Our target is a response regulatory domain-containing protein from Flavobacterium: MEVLNKMKKGLVYDNQKYFSRFLKYEFEQEFDFNVCRNFDYFDQKLNDYSVIIFVIYSEDEIFDFISVYKKGIPVIVCSFNKIILEKLKKMEDISVLDTSSLRSELIIELRNFFNFSIPQYVQK

Our starting design is an 83-residue minibinder: MEEFESGVSEEERRELEELRKEYMEELLDILEQAIKKIREAEENGESVEEVEKEFIEKGEKATKKFKFLKRKIEKKYGKKDDN

A model of the two together, with the target as the first chain:
Amino acid sequence: MEVLNKMKKGLVYDNQKYFSRFLKYEFEQEFDFNVCRNFDYFDQKLNDYSVIIFVIYSEDEIFDFISVYKKGIPVIVCSFNKIILEKLKKMEDISVLDTSSLRSELIIELRNFFNFSIPQYVQK
Amino acid sequence: MEEFESGVSEEERRELEELRKEYMEELLDILEQAIKKIREAEENGESVEEVEKEFIEKGEKATKKFKFLKRKIEKKYGKKDDN
């Protein structure tokens, strides 16, 4: 009898969907990522998710992030915008990812975040 | 016919870019304060939702100010697309 391992669920807020395609491809064996746009999707059942990946391109997304901060689910904020990145890195208790990094660096940083923040995460 | 303007003068573009930078920095400052206050509220057993609402309202005020100033700049340079 084999023991079924449940995939963890991840929520990706990504208005442009480019980073979410990378996430789905690279972490296919580890997460079932649901991609959403617009603030309205963040009122849904967040309790089912083990992680939230929140992509900020501009000022349009900044205040949507407040709604997911401290909801009891690990959050990493991703951006390529240098002004946003520099400010976010100075804020306490926020995990930040520079999406302009090399693919290999992104994967390493994301796995470090998952290991640190998500109970029972298993790298595959 | 030659096309040599994108519809916005270089001077208008610079003013809009500076306004947008100031707006983004204001939103990020408000976000930083929100995060500090949310952490304090959790430590004190207070409502995080009320702090969240307070700072969303501050962000909305900053956005209204930005939109107002943007329209002033656009009028200064004679924008055509008013309704």

The site is a largely helical face of the target. Its hydrophobic middle includes I62, F63, F65, I66, I83, I84, L88 and M91, and around it lie E59, D60, Y69, K70, K71 and K87. The binder's first helix makes most of the starting contacts, while its second contributes a salt bridge.

All structures and outcomes here come from computer prediction, with nothing measured in a lab. Each step edits the working design, meaning the best binder so far.

We begin with F55G in the second helix, where the phenylalanine only grazes target F63 and I66. Predicted binding is about the same, and the working design stays as it is. Glycine remains at the fringe of those two residues, and binder I38 loses its contact with target K70. The ring apparently contributes little to this interface.

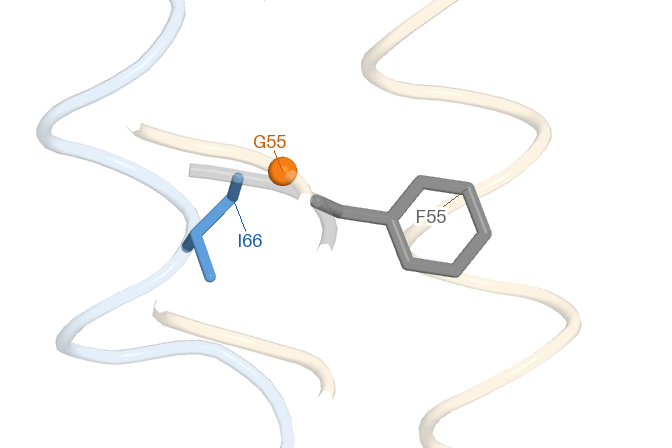
F55G beside target I66, with the old side chain in gray, the new in orange and the target in blue. Throughout, dashed lines are the polar contacts of just the one model drawn; some don't hold up in repeat predictions, and the text doesn't count them.

Next is L31F, in the first helix. This leucine rests against target I62, F65, I66 and M91. The edit is predicted to destabilize the complex, so we keep leucine. The ring retains those partners and adds L88 and I94, but binder I35 loses its own contact with I94. The extra bulk may be competing with a neighbor for space.

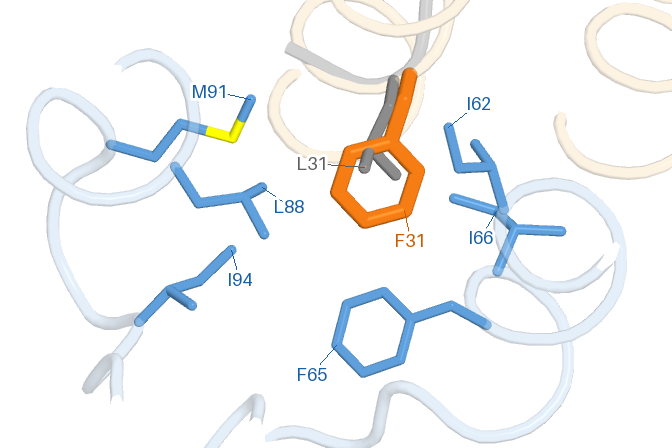
L31F among target I62, F65, I66, L88, M91 and I94.

Now we pair two first-helix edits, L27Q and I35M. L27 lies against target E59, I62 and F63, and I35 against Y69 and I94. The result is a better predicted binder and becomes the working design. Q27 keeps only I62, while M35 meets Y69 and M91. Hydrogen bonds also appear from binder Y23 to target D60 and from binder R39 to target Y69. Glutamine may suit the acidic rim, and flexible methionine the hydrophobic surface, but we cannot separate their effects.

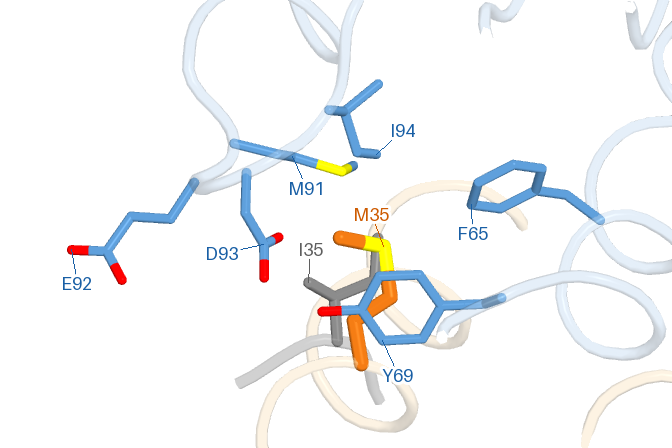
I35M near target Y69, M91 and I94.

On that background comes L28F. The first-helix leucine touches target I62 and K87. This edit is predicted to stabilize the complex, and we carry it forward. Phenylalanine holds both contacts and extends to target I84, L88 and M91, while binder E60 picks up target F63. Binder E32 gives up a salt bridge to K87, but the ring probably repays that by filling a hydrophobic hollow that leucine leaves partly empty.

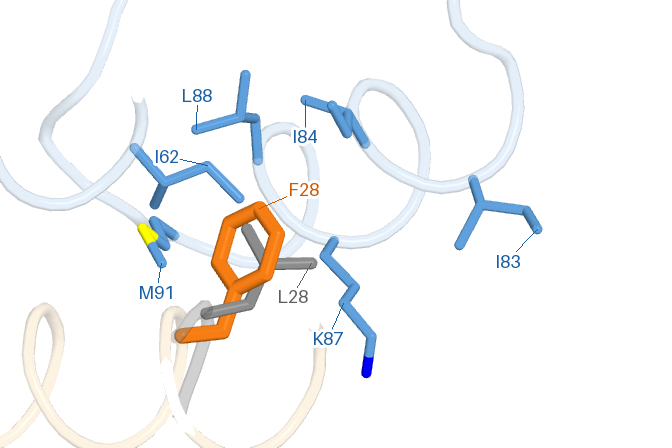
L28F among target I62, I83, I84, K87, L88 and M91.

The next step combines I30F and E52M. I30, in the first helix, just brushes target I66. E52, in the second, leans on I66 and forms a salt bridge with target K71. We get a poorer predicted binder and keep neither edit. F30 settles against target F63, which binder E60 no longer touches. M52 contacts target I66, S67 and K71, but has no charge to pair with the lysine. Either the missing salt bridge or the rearrangement around F63 could be responsible.

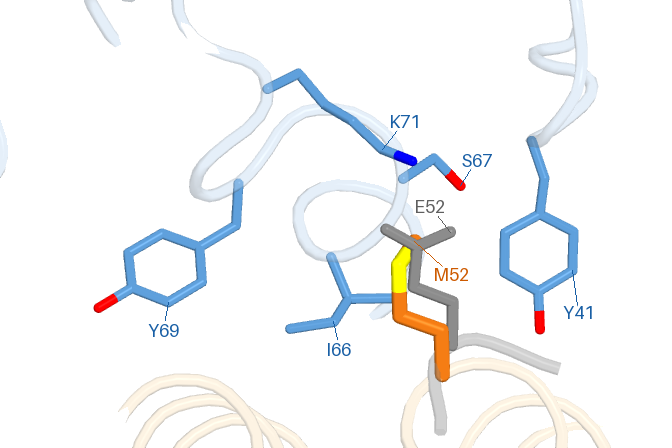
E52M near target I66, S67 and K71.

What about Q27E? In the working design, this glutamine sits against target I62 and F63. The prediction is a less stable complex, so glutamine stays. Glutamate keeps F63 but trades I62 for target E59. The two side chains have nearly the same shape, which points to charge as the likely problem: a carboxylate now lies beside the target's acidic E59 and D60.

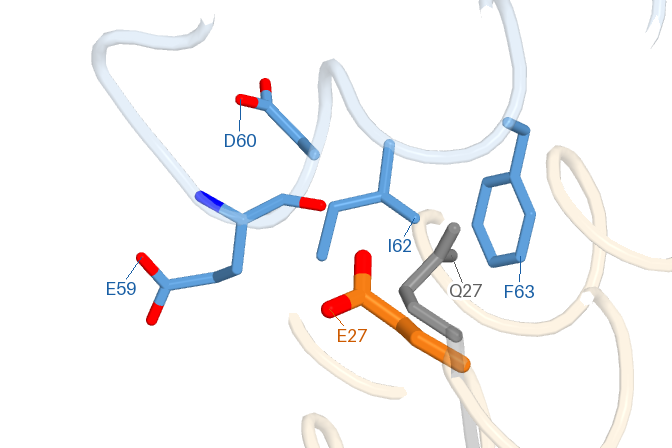
Q27E with target E59, D60, I62 and F63.

We turn to E52I, again replacing the glutamate that touches target I66 and pairs with K71. This is a far poorer predicted binder, and we set it aside. Isoleucine still reaches I66, but the salt bridge is gone, and binder R39 loses its hydrogen bond to target Y69. Both hydrophobic replacements tried here remove the charge pair, suggesting that nonpolar contact cannot make up for it.

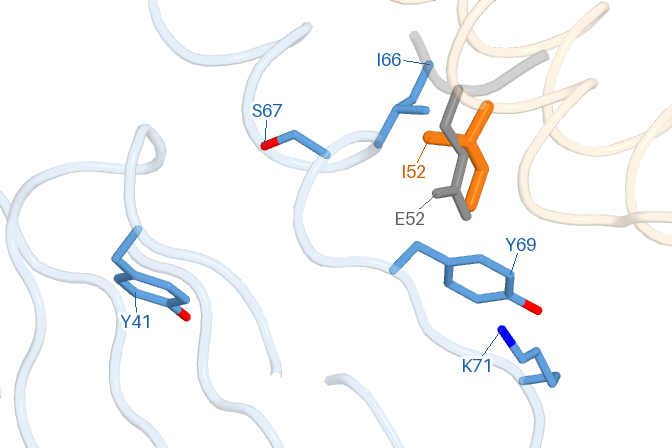
E52I near target I66, Y69 and K71.

Now take M35W together with F55N. M35 nestles against target Y69, M91 and I94, while F55 hardly reaches I66. The pair is predicted to destabilize the complex greatly and is dropped. Tryptophan adds target F65 and I66, plus a hydrogen bond to the E92 backbone. Asparagine contacts I66 and hydrogen-bonds to the backbone of target F63. Meanwhile binder F28 loses target M91, and binder R39 and E42 no longer pack against target K70. The bulky indole may disturb its neighbors, though the asparagine could share the blame.

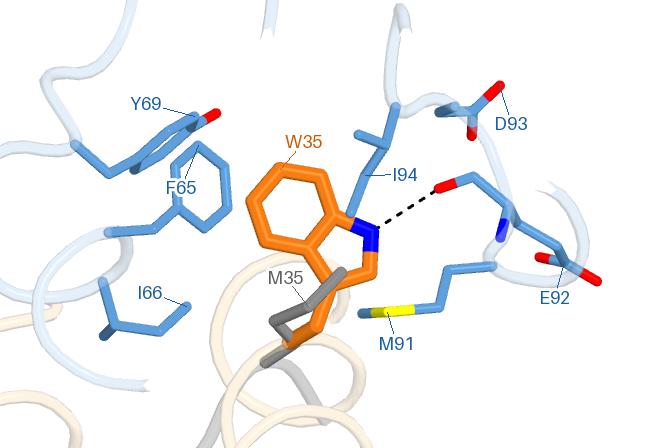
M35W among target F65, I66, Y69, M91, E92 and I94.

R20N and F28Y both fall in the first helix. R20 makes a salt bridge with target E59, and F28 sits among I62, I84, K87, L88 and M91. Together they give a much poorer predicted binder, leaving the working design unchanged. N20 has no lasting target contact. Y28 gains E59 but leaves I84 and L88, and binder M24 comes away from target I83 and I84. A lost charge pair and a hydroxyl ill suited to a hydrophobic hollow are both plausible causes.

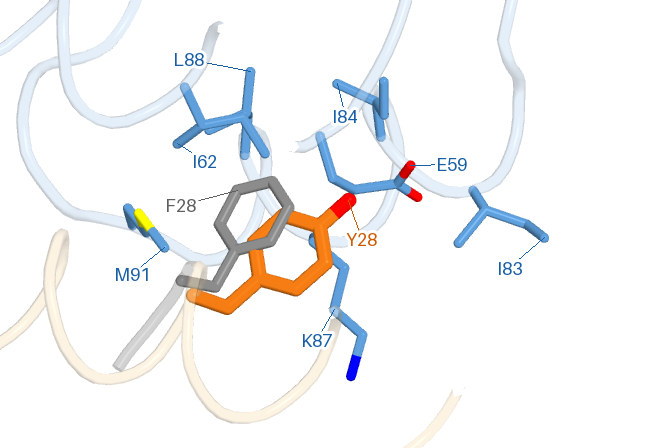
F28Y with target E59, I62, I84, K87, L88 and M91.

With L31I we change only the branching of a side chain, one that currently touches target I62, F65 and M91. The complex is predicted to be less stable, and leucine remains. Isoleucine contacts I62 and I66 but misses F65 and M91. Taken with L31F, this suggests that the position depends on leucine's particular shape as well as its hydrophobicity.

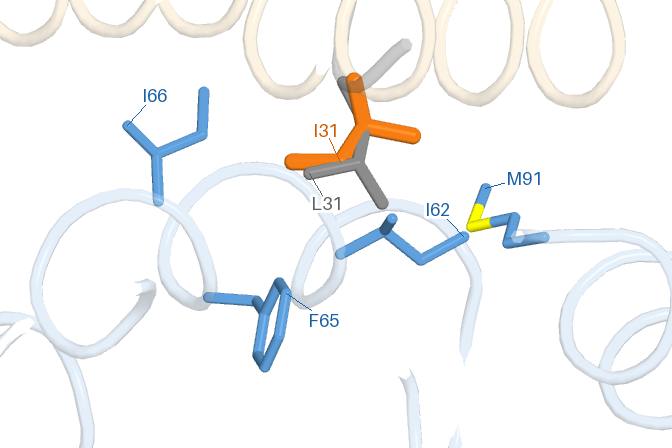
L31I among target I62, F65, I66 and M91.

Next come Y23N and V48A. Y23, in the first helix, lies across target E59 and D60, while V48, in the second, makes no consistent target contact. These edits are predicted to stabilize the complex, and both enter the working design. N23 only skims E59, A48 stays off the target, and binder T63 gains a contact with target D60. A smaller residue at 23 might let the second helix settle closer, but the contacts explain little, and neither edit can be credited alone.

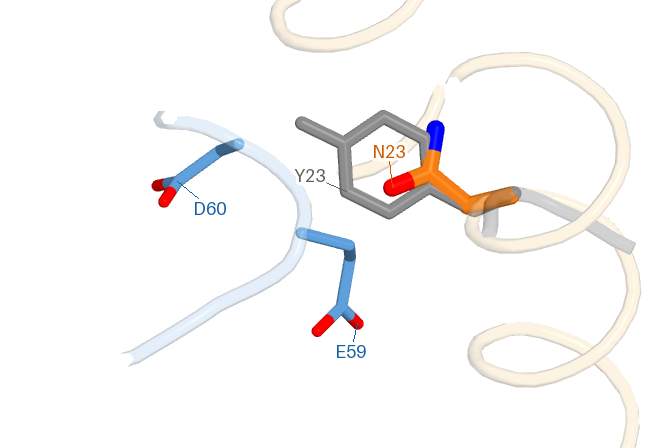
Y23N beside target E59 and D60.

From there we try M24R with E52I. M24, in the first helix, touches target E59, I83, I84 and K87, and E52 still has I66 and its salt bridge to K71. The outcome is a poorer predicted binder, which we discard. R24 forms a salt bridge with E59 but leaves I84, and binder R20 loses its own bridge to E59. I52 keeps only I66. Given the earlier result for E52I alone, the missing K71 pairing is a likely contributor.

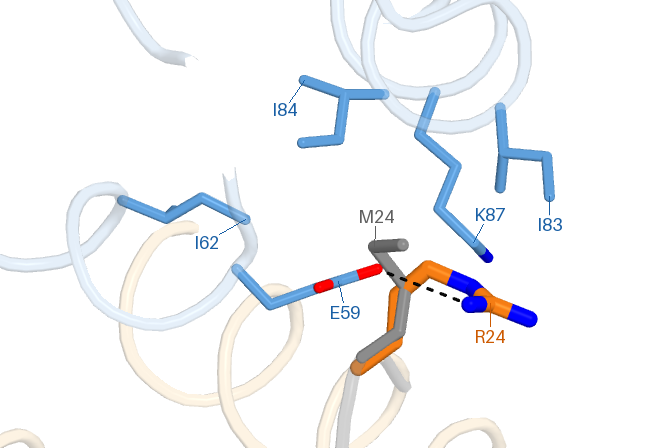
M24R near target E59, I83, I84 and K87.

We revisit F55G on the present background, where the ring makes only glancing contact with target I66. Predicted stability is essentially unchanged, and we keep F55. Glycine is just as marginal against I66, while binder N23 and T63 gain hydrogen bonds to target D60. Those new bonds bring no evident net benefit.

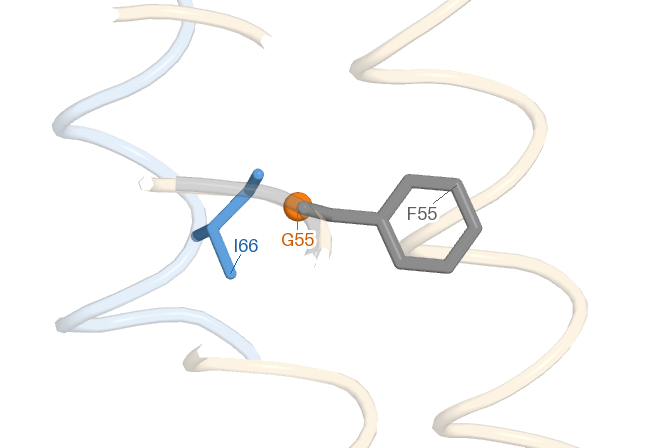
F55G beside target I66.

One turn along the second helix is G59S. The binder's glycine lies just within reach of target F63. This edit is predicted to destabilize the complex severely, so glycine stays. Serine presses against F63, as do binder I30 and L31 now. L31 loses target I62, and binder E52 and I56 both lose target I66. Probably the helix passes so close here that even a small side chain shifts the surrounding packing.

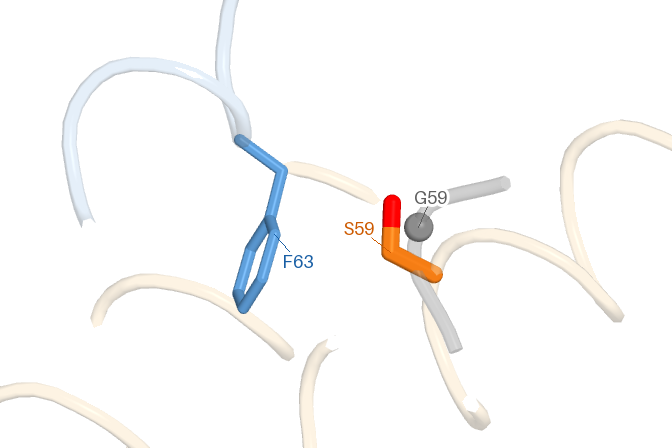
G59S beside target F63.

Now M24R comes by itself, replacing the methionine that spans target E59, I83, I84 and K87. It makes neither a better nor a poorer predicted binder, and is not carried forward. Arginine gives up I84 and gains a salt bridge to E59, apparently an even exchange. This strengthens the case that E52I is the costly member of the earlier pair.

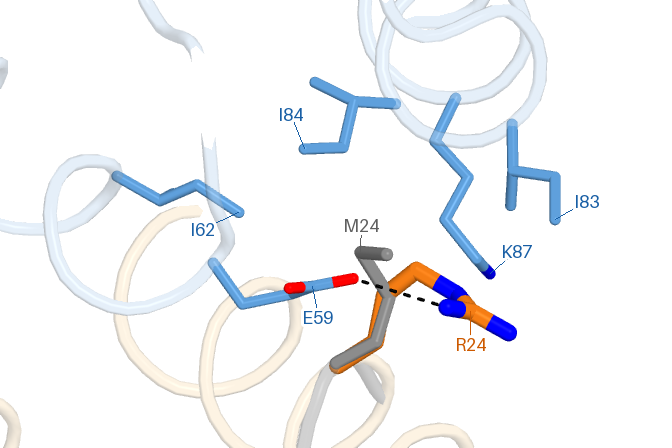
M24R with target E59, I62, I83, I84 and K87.

Consider I30L, at a position with no steady hold on the target in the working design. It yields a poorer predicted binder, so we retain isoleucine. Leucine reaches target F63, but binder I56 and E60 both lose that ring, and binder E42 loses its salt bridge to target K70. As in the step containing I30F, reaching F63 from here may displace more useful contacts from the second helix.

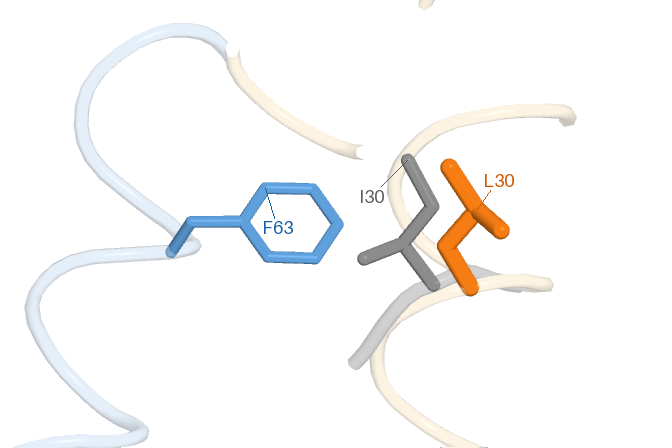
I30L beside target F63.

Q33K changes another first-helix residue without a regular target partner. The predicted effect is neutral, and the working design stands. Lysine finds no partner either, so its charge presumably points toward solvent.

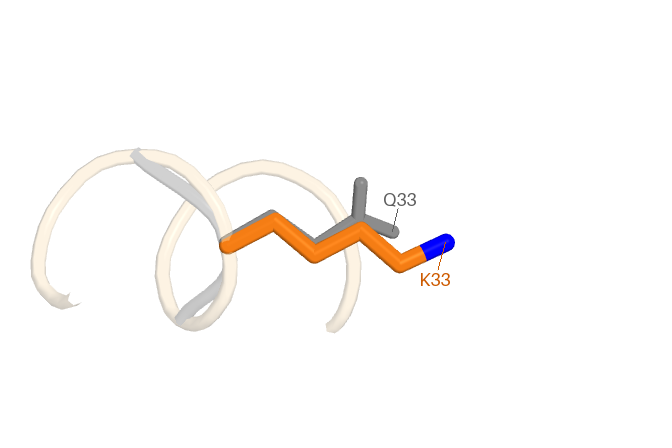
Q33K, with no target residue near enough to be drawn.

Next door is A34Y, where the alanine rests on target I66. The prediction is a strongly destabilized complex, and we keep alanine. Tyrosine contacts target I66 and Y69 and hydrogen-bonds to the I66 backbone, while binder R39 loses its packing against Y69. The likely trouble is a large ring in a space that fits a methyl group.

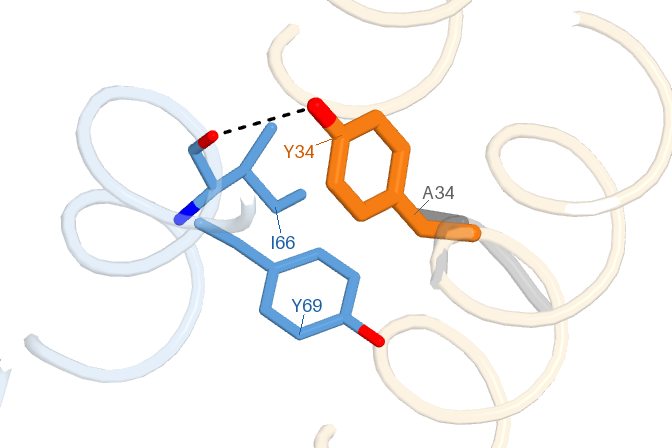
A34Y with target I66 and Y69.

The best design overall carries Y23N, L27Q, L28F, I35M and V48A. It is a far better predicted binder than the start, and its interface is modelled with confidence.

Here is its sequence: MEEFESGVSEEERRELEELRKENMEEQFDILEQAMKKIREAEENGESAEEVEKEFIEKGEKATKKFKFLKRKIEKKYGKKDDN

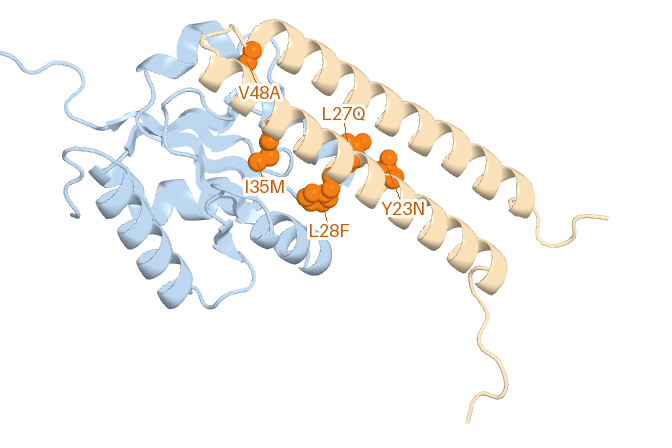
The whole final complex, with the target in pale blue, the binder in pale orange and the side chains that differ from the start as orange spheres.

So what does this target want? The predictions favor a hydrophobic stripe along the binder's first helix: phenylalanine at 28 reaching target I84, L88 and M91, leucine at 31 against I62 and F65, and a small alanine at 34 over I66. Methionines at 24 and 35 flank that stripe, although arginine serves about equally at 24. On the second helix, glycine at 59 appears to leave room for target F63, which binder I56 and E60 contact.

Around the edge, the favored design pairs opposite charges: binder R20 with target E59, binder E42 with target K70 and, best supported by the edits, binder E52 with target K71. Near the acidic rim it carries neutral amides at 23 and 27, each introduced alongside another edit. Position 33 tolerates lysine, and 55 can lose its ring.

The predictions argue against a negative charge at 27, a hydrophobic replacement at 52, and extra bulk at 31, 34 or 59. They also disfavor leucine at 30 and, less certainly, tyrosine at 28 and tryptophan at 35. Several of those edits gain contacts of their own while their neighbors lose some, so judge each side chain by what it does to the whole interface.